# Nanobody design against a Flavobacteriia GNAT family N-acetyltransferase

The target was a GNAT family N-acetyltransferase from Flavobacteriia.

Target sequence: MKVPTKGTAYADKELNNMYQAYSVPRSKYFVVEFGDQILGGAGIMPLNREAENICELQKMYLHPKARGKGVGSNLLKLCLSFARENNFSLCYLETMPYMLDAQELYRKNGFVYINKPMGDTGHYSCSVWMTKEL

Starting nanobody, numbered sequentially along the chain: QVQLVESGGGLVQPGRSLRLSCAASGYTVSEHYNAWYRQAPGKQRELVASISKRGRINYADSVKGRFTISRDNGKNTVYLQMNSLKPEDTAVYYCNVRALNYWGQGTQVTVSS

In silico complex, binder last:
Amino acid sequence: MKVPTKGTAYADKELNNMYQAYSVPRSKYFVVEFGDQILGGAGIMPLNREAENICELQKMYLHPKARGKGVGSNLLKLCLSFARENNFSLCYLETMPYMLDAQELYRKNGFVYINKPMGDTGHYSCSVWMTKEL
Amino acid sequence: QVQLVESGGGLVQPGRSLRLSCAASGYTVSEHYNAWYRQAPGKQRELVASISKRGRINYADSVKGRFTISRDNGKNTVYLQMNSLKPEDTAVYYCNVRALNYWGQGTQVTVSS
Repeated sequence: MKVPTKGTAYADKELNNMYQAYSVPRSKYFVVEFGDQILGGAGIMPLNREAENICELQKMYLHPKARGKGVGSNLLKLCLSFARENNFSLCYLETMPYMLDAQELYRKNGFVYINKPMGDTGHYSCSVWMTKEL
Repeated sequence: QVQLVESGGGLVQPGRSLRLSCAASGYTVSEHYNAWYRQAPGKQRELVASISKRGRINYADSVKGRFTISRDNGKNTVYLQMNSLKPEDTAVYYCNVRALNYWGQGTQVTVSS
């Protein structure tokens, strides 16, 4: 299993939409490929337009076939390295209470829980919020 | 319990200086992203200056070269030195620890001839 370091793939409509979204400066989406299949990904996007130097980790996904082999940790480390190289000072994420494996991965990589969402996302269906000082 | 106490605001003439202080308790300022924001009447709150855990500093374009953010880890305090003040700097200034979502009560700065 290899995690590509380039931006988005152009294989279908969903990936094309991710490419268009990640055309913003200081943003990038990493994908996990196995043969012709995309088995996961994660991206970094500036949290808002203000020069706060805060980014958001977005759309973290791993297909079951890619789990349990350190792929998630490597993908997250690539995102965080990109964030540091682009002078972000804080990384933010939202997730669901039932995503326990993801939350453990984030905790092991230095994310801590916070009690309110950040930015203007306002997505109350994602009721778990975490940050990492960079 | 996290507490942020701002001080140092006031009424000053254009061209003068003020130093704002934000005394923090309940967390260690050097371990967090800390920032100063301001809100003028009828305007949205805007970032003025920030300092990250690793010491990265950022300023709004409108204050670059005139304002300096700093911290004193021994006093657990974040500062905003505001030089060459202009009427456009008139606002309530707030300090904030972004990741913990705590804000001070604000301190008024008024620049008027």

All structures here were modeled, so every effect on binding is a prediction, not a measurement.

## 1. R56I

R56, in the binder's CDR2, packed against target N87. Replacing it with isoleucine was expected to enhance affinity greatly, and this variant became the template.

I56 only grazed target N53, N87 and S89, but binder R54 gained packing against target R84 and a hydrogen bond to the target's F88 backbone. Removing a positive charge near that target arginine may have let the loop settle closer.

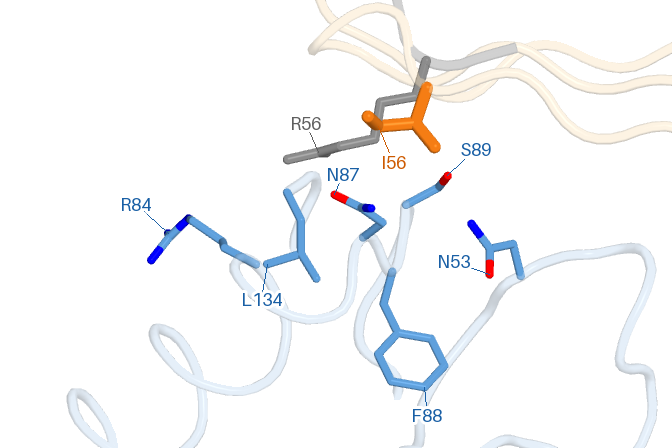
R56I near target R84, N87, F88 and S89, with the old side chain gray, the new one orange and target residues blue. Each close-up shows one of several predicted models, with close polar atoms joined by dashes; the description keeps to bonds found in a majority of the models.

## 2. R54K

Binder R54, in CDR2, lay against target R84 and L134 and hydrogen-bonded to the backbones of target F88 and L134. Lysine here was expected to reduce affinity sharply.

The variant could not be placed reliably on the target. Since the charge was preserved, the site probably depended on arginine's flat guanidinium group, which can bridge backbone carbonyls more readily than lysine's amine.

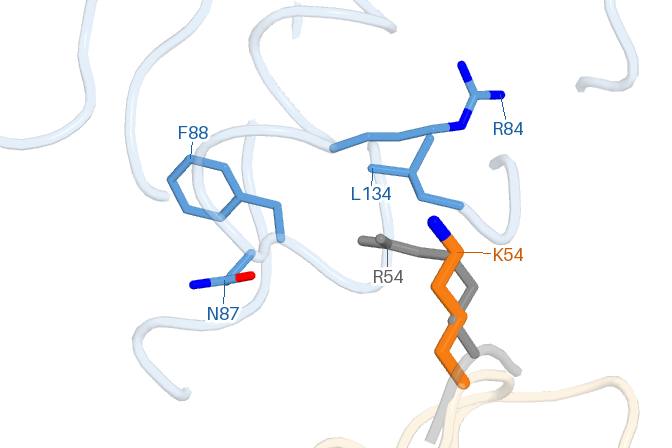
R54K beside target R84, N87, F88 and L134.

## 3. N58F

CDR2 residue N58 touched target A51 and hydrogen-bonded to its backbone. With phenylalanine in its place, affinity was expected to fall.

F58 scarcely reached A51. The ring apparently offered too little packing to repay the lost hydrogen bond.

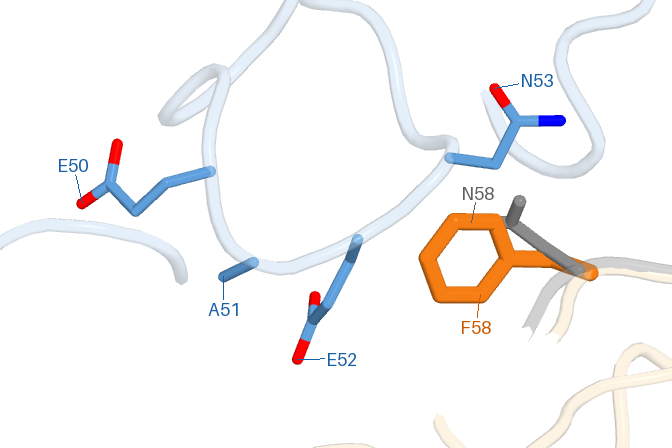
N58F beside target A51, E52 and N53.

## 4. Y33N, S50K and N101H

In CDR1, Y33 packed against target E52, I54 and S89, hydrogen-bonded to the E52 backbone, and bonded through its own backbone to target E133. Binder S50 (CDR2) and N101 (CDR3) brushed target E52 and K116, respectively. Together, the changes were expected to reduce affinity severely.

No dependable binding arrangement emerged. Losing the well-connected tyrosine was a plausible cause, though the other changes could have contributed.

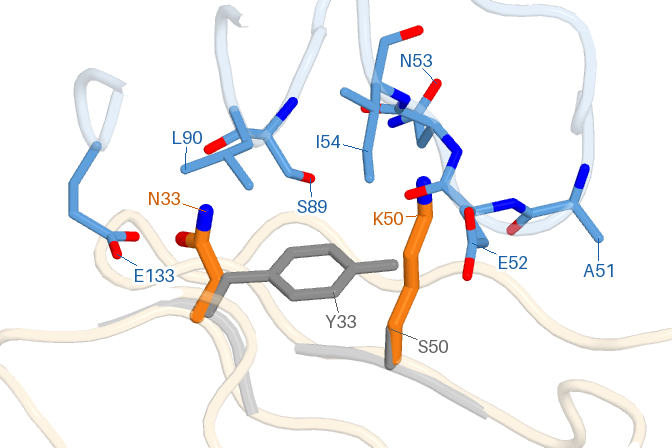
Y33N and S50K laid onto the template's pose, near target E52, I54, S89 and E133.

## 5. S52V, R54N and I56W

Within CDR2, S52 rested on target S89, R54 bonded to the target's F88 and L134 backbones, and I56 lightly touched target N53, N87 and S89. A large reduction in affinity was expected for this variant.

Its position on the target was uncertain. Asparagine was probably too short to replace R54, although crowding by valine or tryptophan could not be excluded.

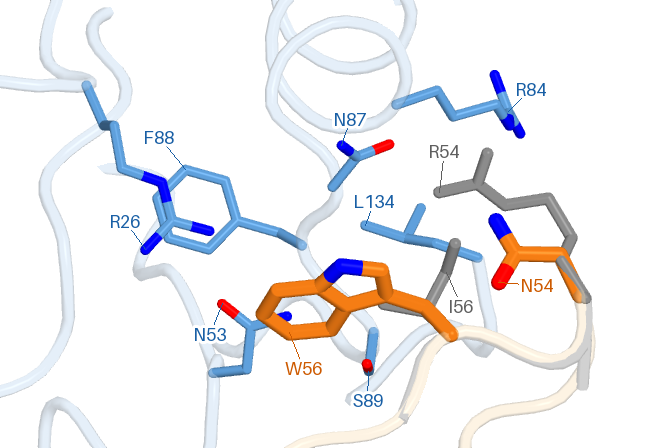
R54N and I56W laid onto the template's pose, near target R84, N87, F88 and L134.

## 6. Y33H

This change altered only binder Y33, which spanned target E52, I54 and S89. Histidine was expected to reduce affinity.

H33 hydrogen-bonded to target E52 and S89 and kept its backbone bond to target E133. However, it lost the bond to the E52 backbone and the packing on I54 and S89. The new polar contacts seemingly could not replace tyrosine's reach and surface.

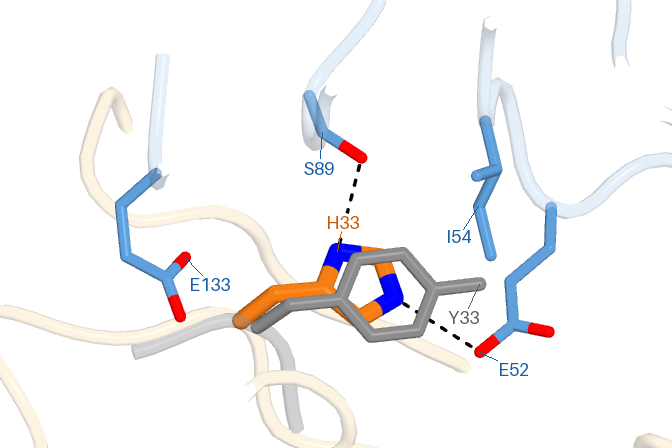
Y33H among target E52, I54, S89 and E133.

## 7. Y33S, S52E and N101Q

Binder Y33 covered target E52, I54 and S89, binder S52 also met S89, and binder N101 skimmed target K116. The combination was expected to lower affinity.

The nanobody shifted. S33 bonded to target E133, the new binder glutamate bonded to target S89, and Q101 packed against target I114 and M118. Despite further gains elsewhere, the tyrosine's packing disappeared, as did the bonds from binder R54 and N58 to the backbones of target F88 and A51. Those losses probably outweighed the gains.

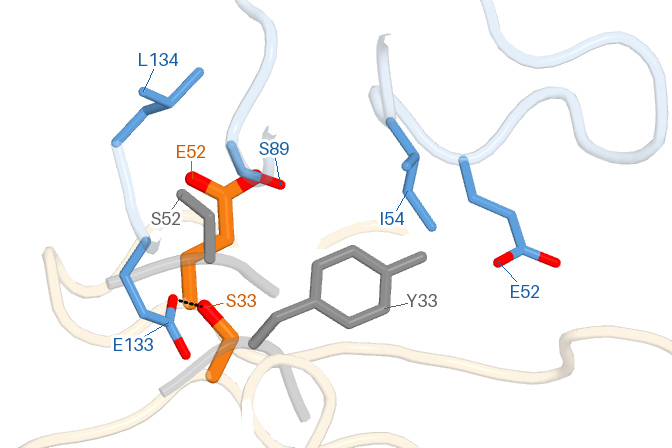
Y33S and S52E near target E52, I54, S89 and E133.

## 8. H32Y and I56L

CDR1 residue H32 packed against target E133, while binder I56 sat loosely by target N53, N87 and S89. This pair was expected to enhance affinity and became the new template.

Y32 retained the E133 contact, and L56 packed against N87. Leucine's branching farther from the backbone may have suited that surface, but its contribution could not be separated from the tyrosine's.

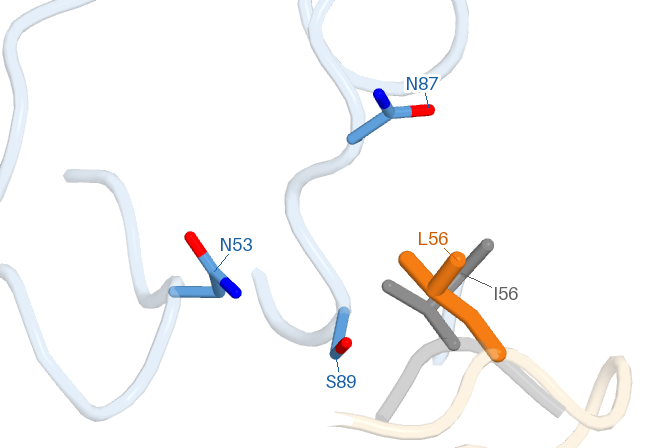
I56L near target N53, N87 and S89.

## 9. Y33F and N101S

In this template, Y33 hydrogen-bonded to the target's E52 backbone and packed against target S89, while N101 grazed target N115 and K116. Affinity was expected to drop steeply with these changes.

F33 kept the S89 packing and the backbone bond to target E133, but had no hydroxyl for the E52 backbone. S101 brushed only N115, and binder R98 lost its packing on target I54. The missing hydroxyl was the likeliest cause, though it was not tested alone.

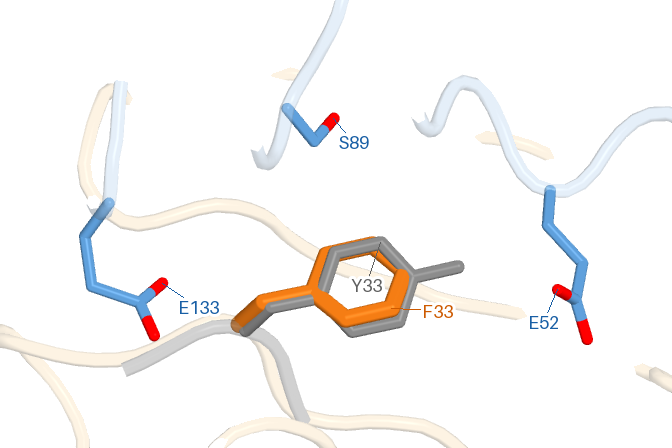
Y33F near target E52, S89 and E133.

## 10. A99I

A99, in CDR3, lay in light contact with target L90, I114, M118, T131 and E133. Isoleucine was expected to reduce affinity substantially.

I99 packed against I114, and binder N58 gained a hydrogen bond to target N53, but binder R98 lost its packing on L90. The space probably could not accept a branched side chain without disturbing that neighboring arginine.

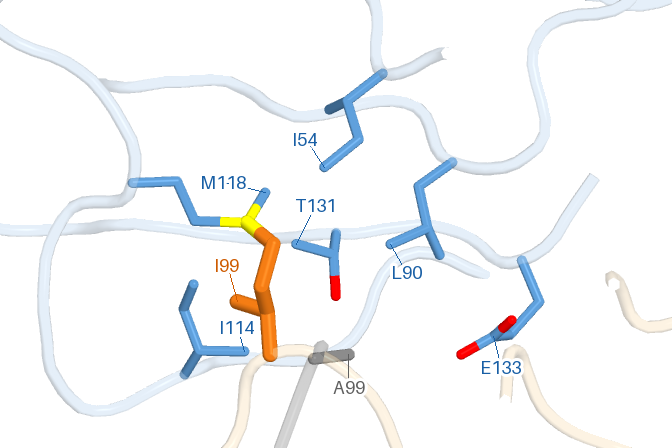
A99I among target L90, I114, M118, T131 and E133.

## 11. E31D, N34M and L56I

In CDR1, E31 skimmed target E133 and N34 had no consistent target contact, while in CDR2, L56 packed against target N87. The expected result was reduced affinity.

D31 and M34 added no contacts, and I56 returned to a loose fit. Binder N101 gained a hydrogen bond to target N115, but binder R98 lost packing on target I54 and L90. Looser packing at positions 56 and 98 may have explained the decline.

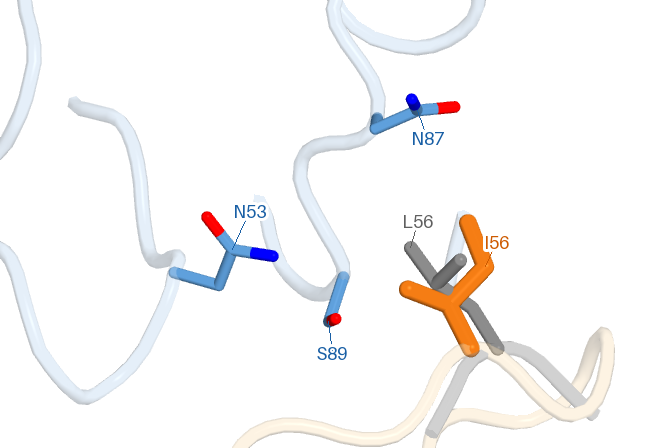
L56I near target N53, N87 and S89.

## 12. Y32H and L56N

Binder Y32 and L56 packed against target E133 and N87, respectively. Changing both was expected to reduce affinity markedly.

H32 kept its packing and added a hydrogen bond to E133, whereas N56 hardly touched N87. Histidine had been tolerated in earlier templates, so the polar residue at position 56 was the stronger suspect.

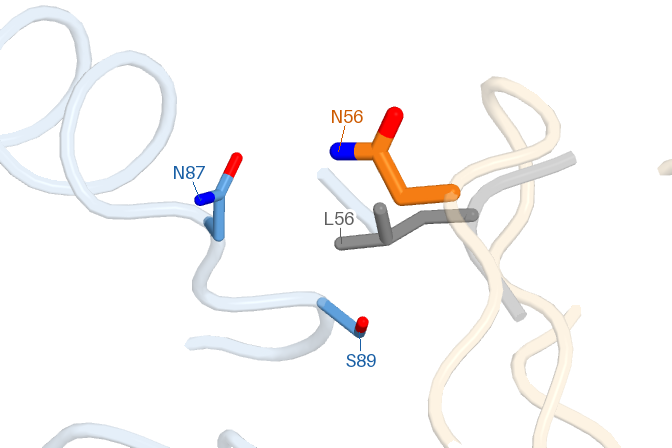
L56N beside target N87 and S89.

## 13. Y32D and Y33G

Binder Y32 leaned on target E133, and binder Y33 linked target E52, S89 and E133. Replacing both tyrosines was expected to cause a large loss of affinity.

Modeling gave no reliable complex. Aspartate may have been repelled by E133, while glycine removed the ring and hydroxyl at position 33 and may have loosened the loop.

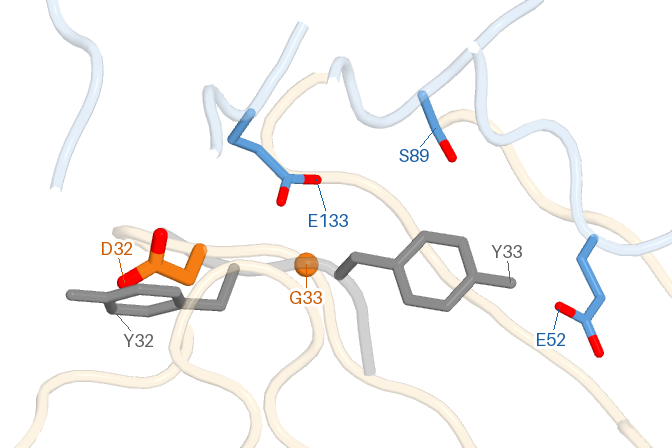
Y32D and Y33G near target E52, S89 and E133.

## 14. E31D, S52G and N101Q

Binder E31 brushed target E133, S52 packed against target S89, and N101 just reached target N115 and K116. These changes were expected to enhance affinity, and all were carried into the template.

Q101 packed against target I114 and K116 and hydrogen-bonded to the target's N115 and K116 backbones. D31 and G52 made only slight contact, while binder Y33 regained packing on target I54. Glutamine's extra reach offered the clearest explanation, although it was never isolated and had also appeared in the less favorable variant 7.

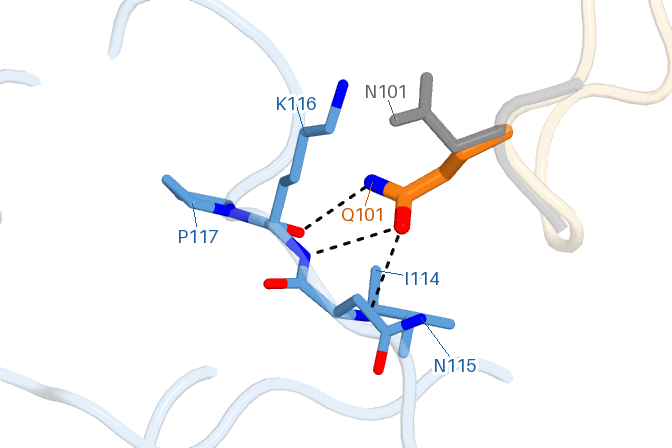
N101Q beside target I114, N115, K116 and P117.

## 15. L56F, R98L and Q101E

Binder L56 rested on target N87, and Q101 bonded to the target's N115 and K116 backbones. R98, in CDR3, formed a salt bridge with target E52 and packed against target I54, L90 and M118. This variant was expected to reduce affinity drastically.

It had no well-defined position on the target. Leucine could not form the salt bridge and glutamate lacked glutamine's amide donor, but these effects could not be separated from that of the bulkier F56.

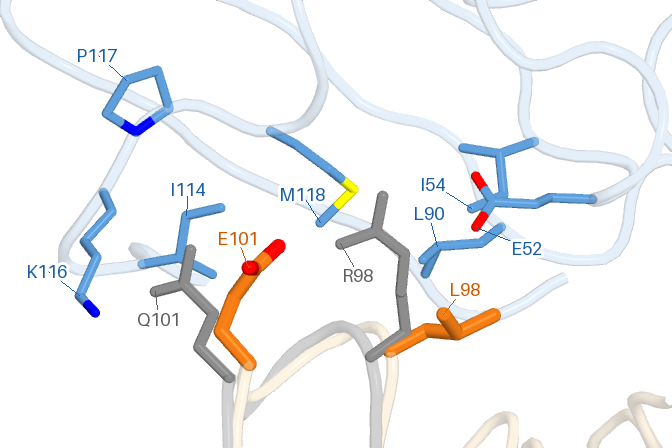
R98L and Q101E laid onto the template's pose, near target E52, I54, L90, K116 and M118.

## The final design and what the predictions favored

Variant 14 was the best overall, carrying E31D, H32Y, S52G, R56L and N101Q relative to the start. It was expected to enhance affinity greatly over the starting nanobody, although its modeled interface was only moderately certain.

Final sequence: QVQLVESGGGLVQPGRSLRLSCAASGYTVSDYYNAWYRQAPGKQRELVASIGKRGLINYADSVKGRFTISRDNGKNTVYLQMNSLKPEDTAVYYCNVRALQYWGQGTQVTVSS

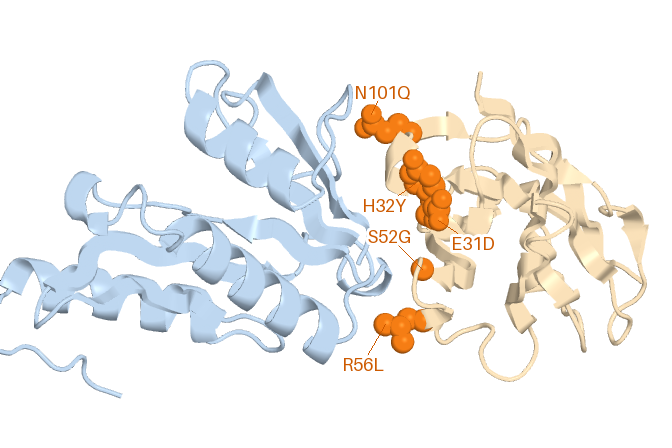
The final complex, with the target pale blue, the binder pale orange and side chains that differ from the start as orange spheres.

The predictions favored a binder that surrounded target E52, with Y33 bonding to its backbone, R98 forming a salt bridge, and framework residues Y37 and L47 packing against it. They also favored side chains that could hydrogen-bond to exposed target backbone: arginine at binder position 54 for F88 and L134, asparagine at 58 for A51, and probably glutamine at 101 for N115 and K116. Leucine at 56 appeared to suit target N87, tyrosine at 32 lay against target E133, and position 99 did better with a small side chain.

The predictions argued against lysine at 54, histidine at 33, phenylalanine at 58, isoleucine at 99 and a return to arginine at 56. Combined changes also cautioned, less conclusively, against any other replacement of Y33, removal of R98, aspartate at 32, and polar or aromatic residues at 56.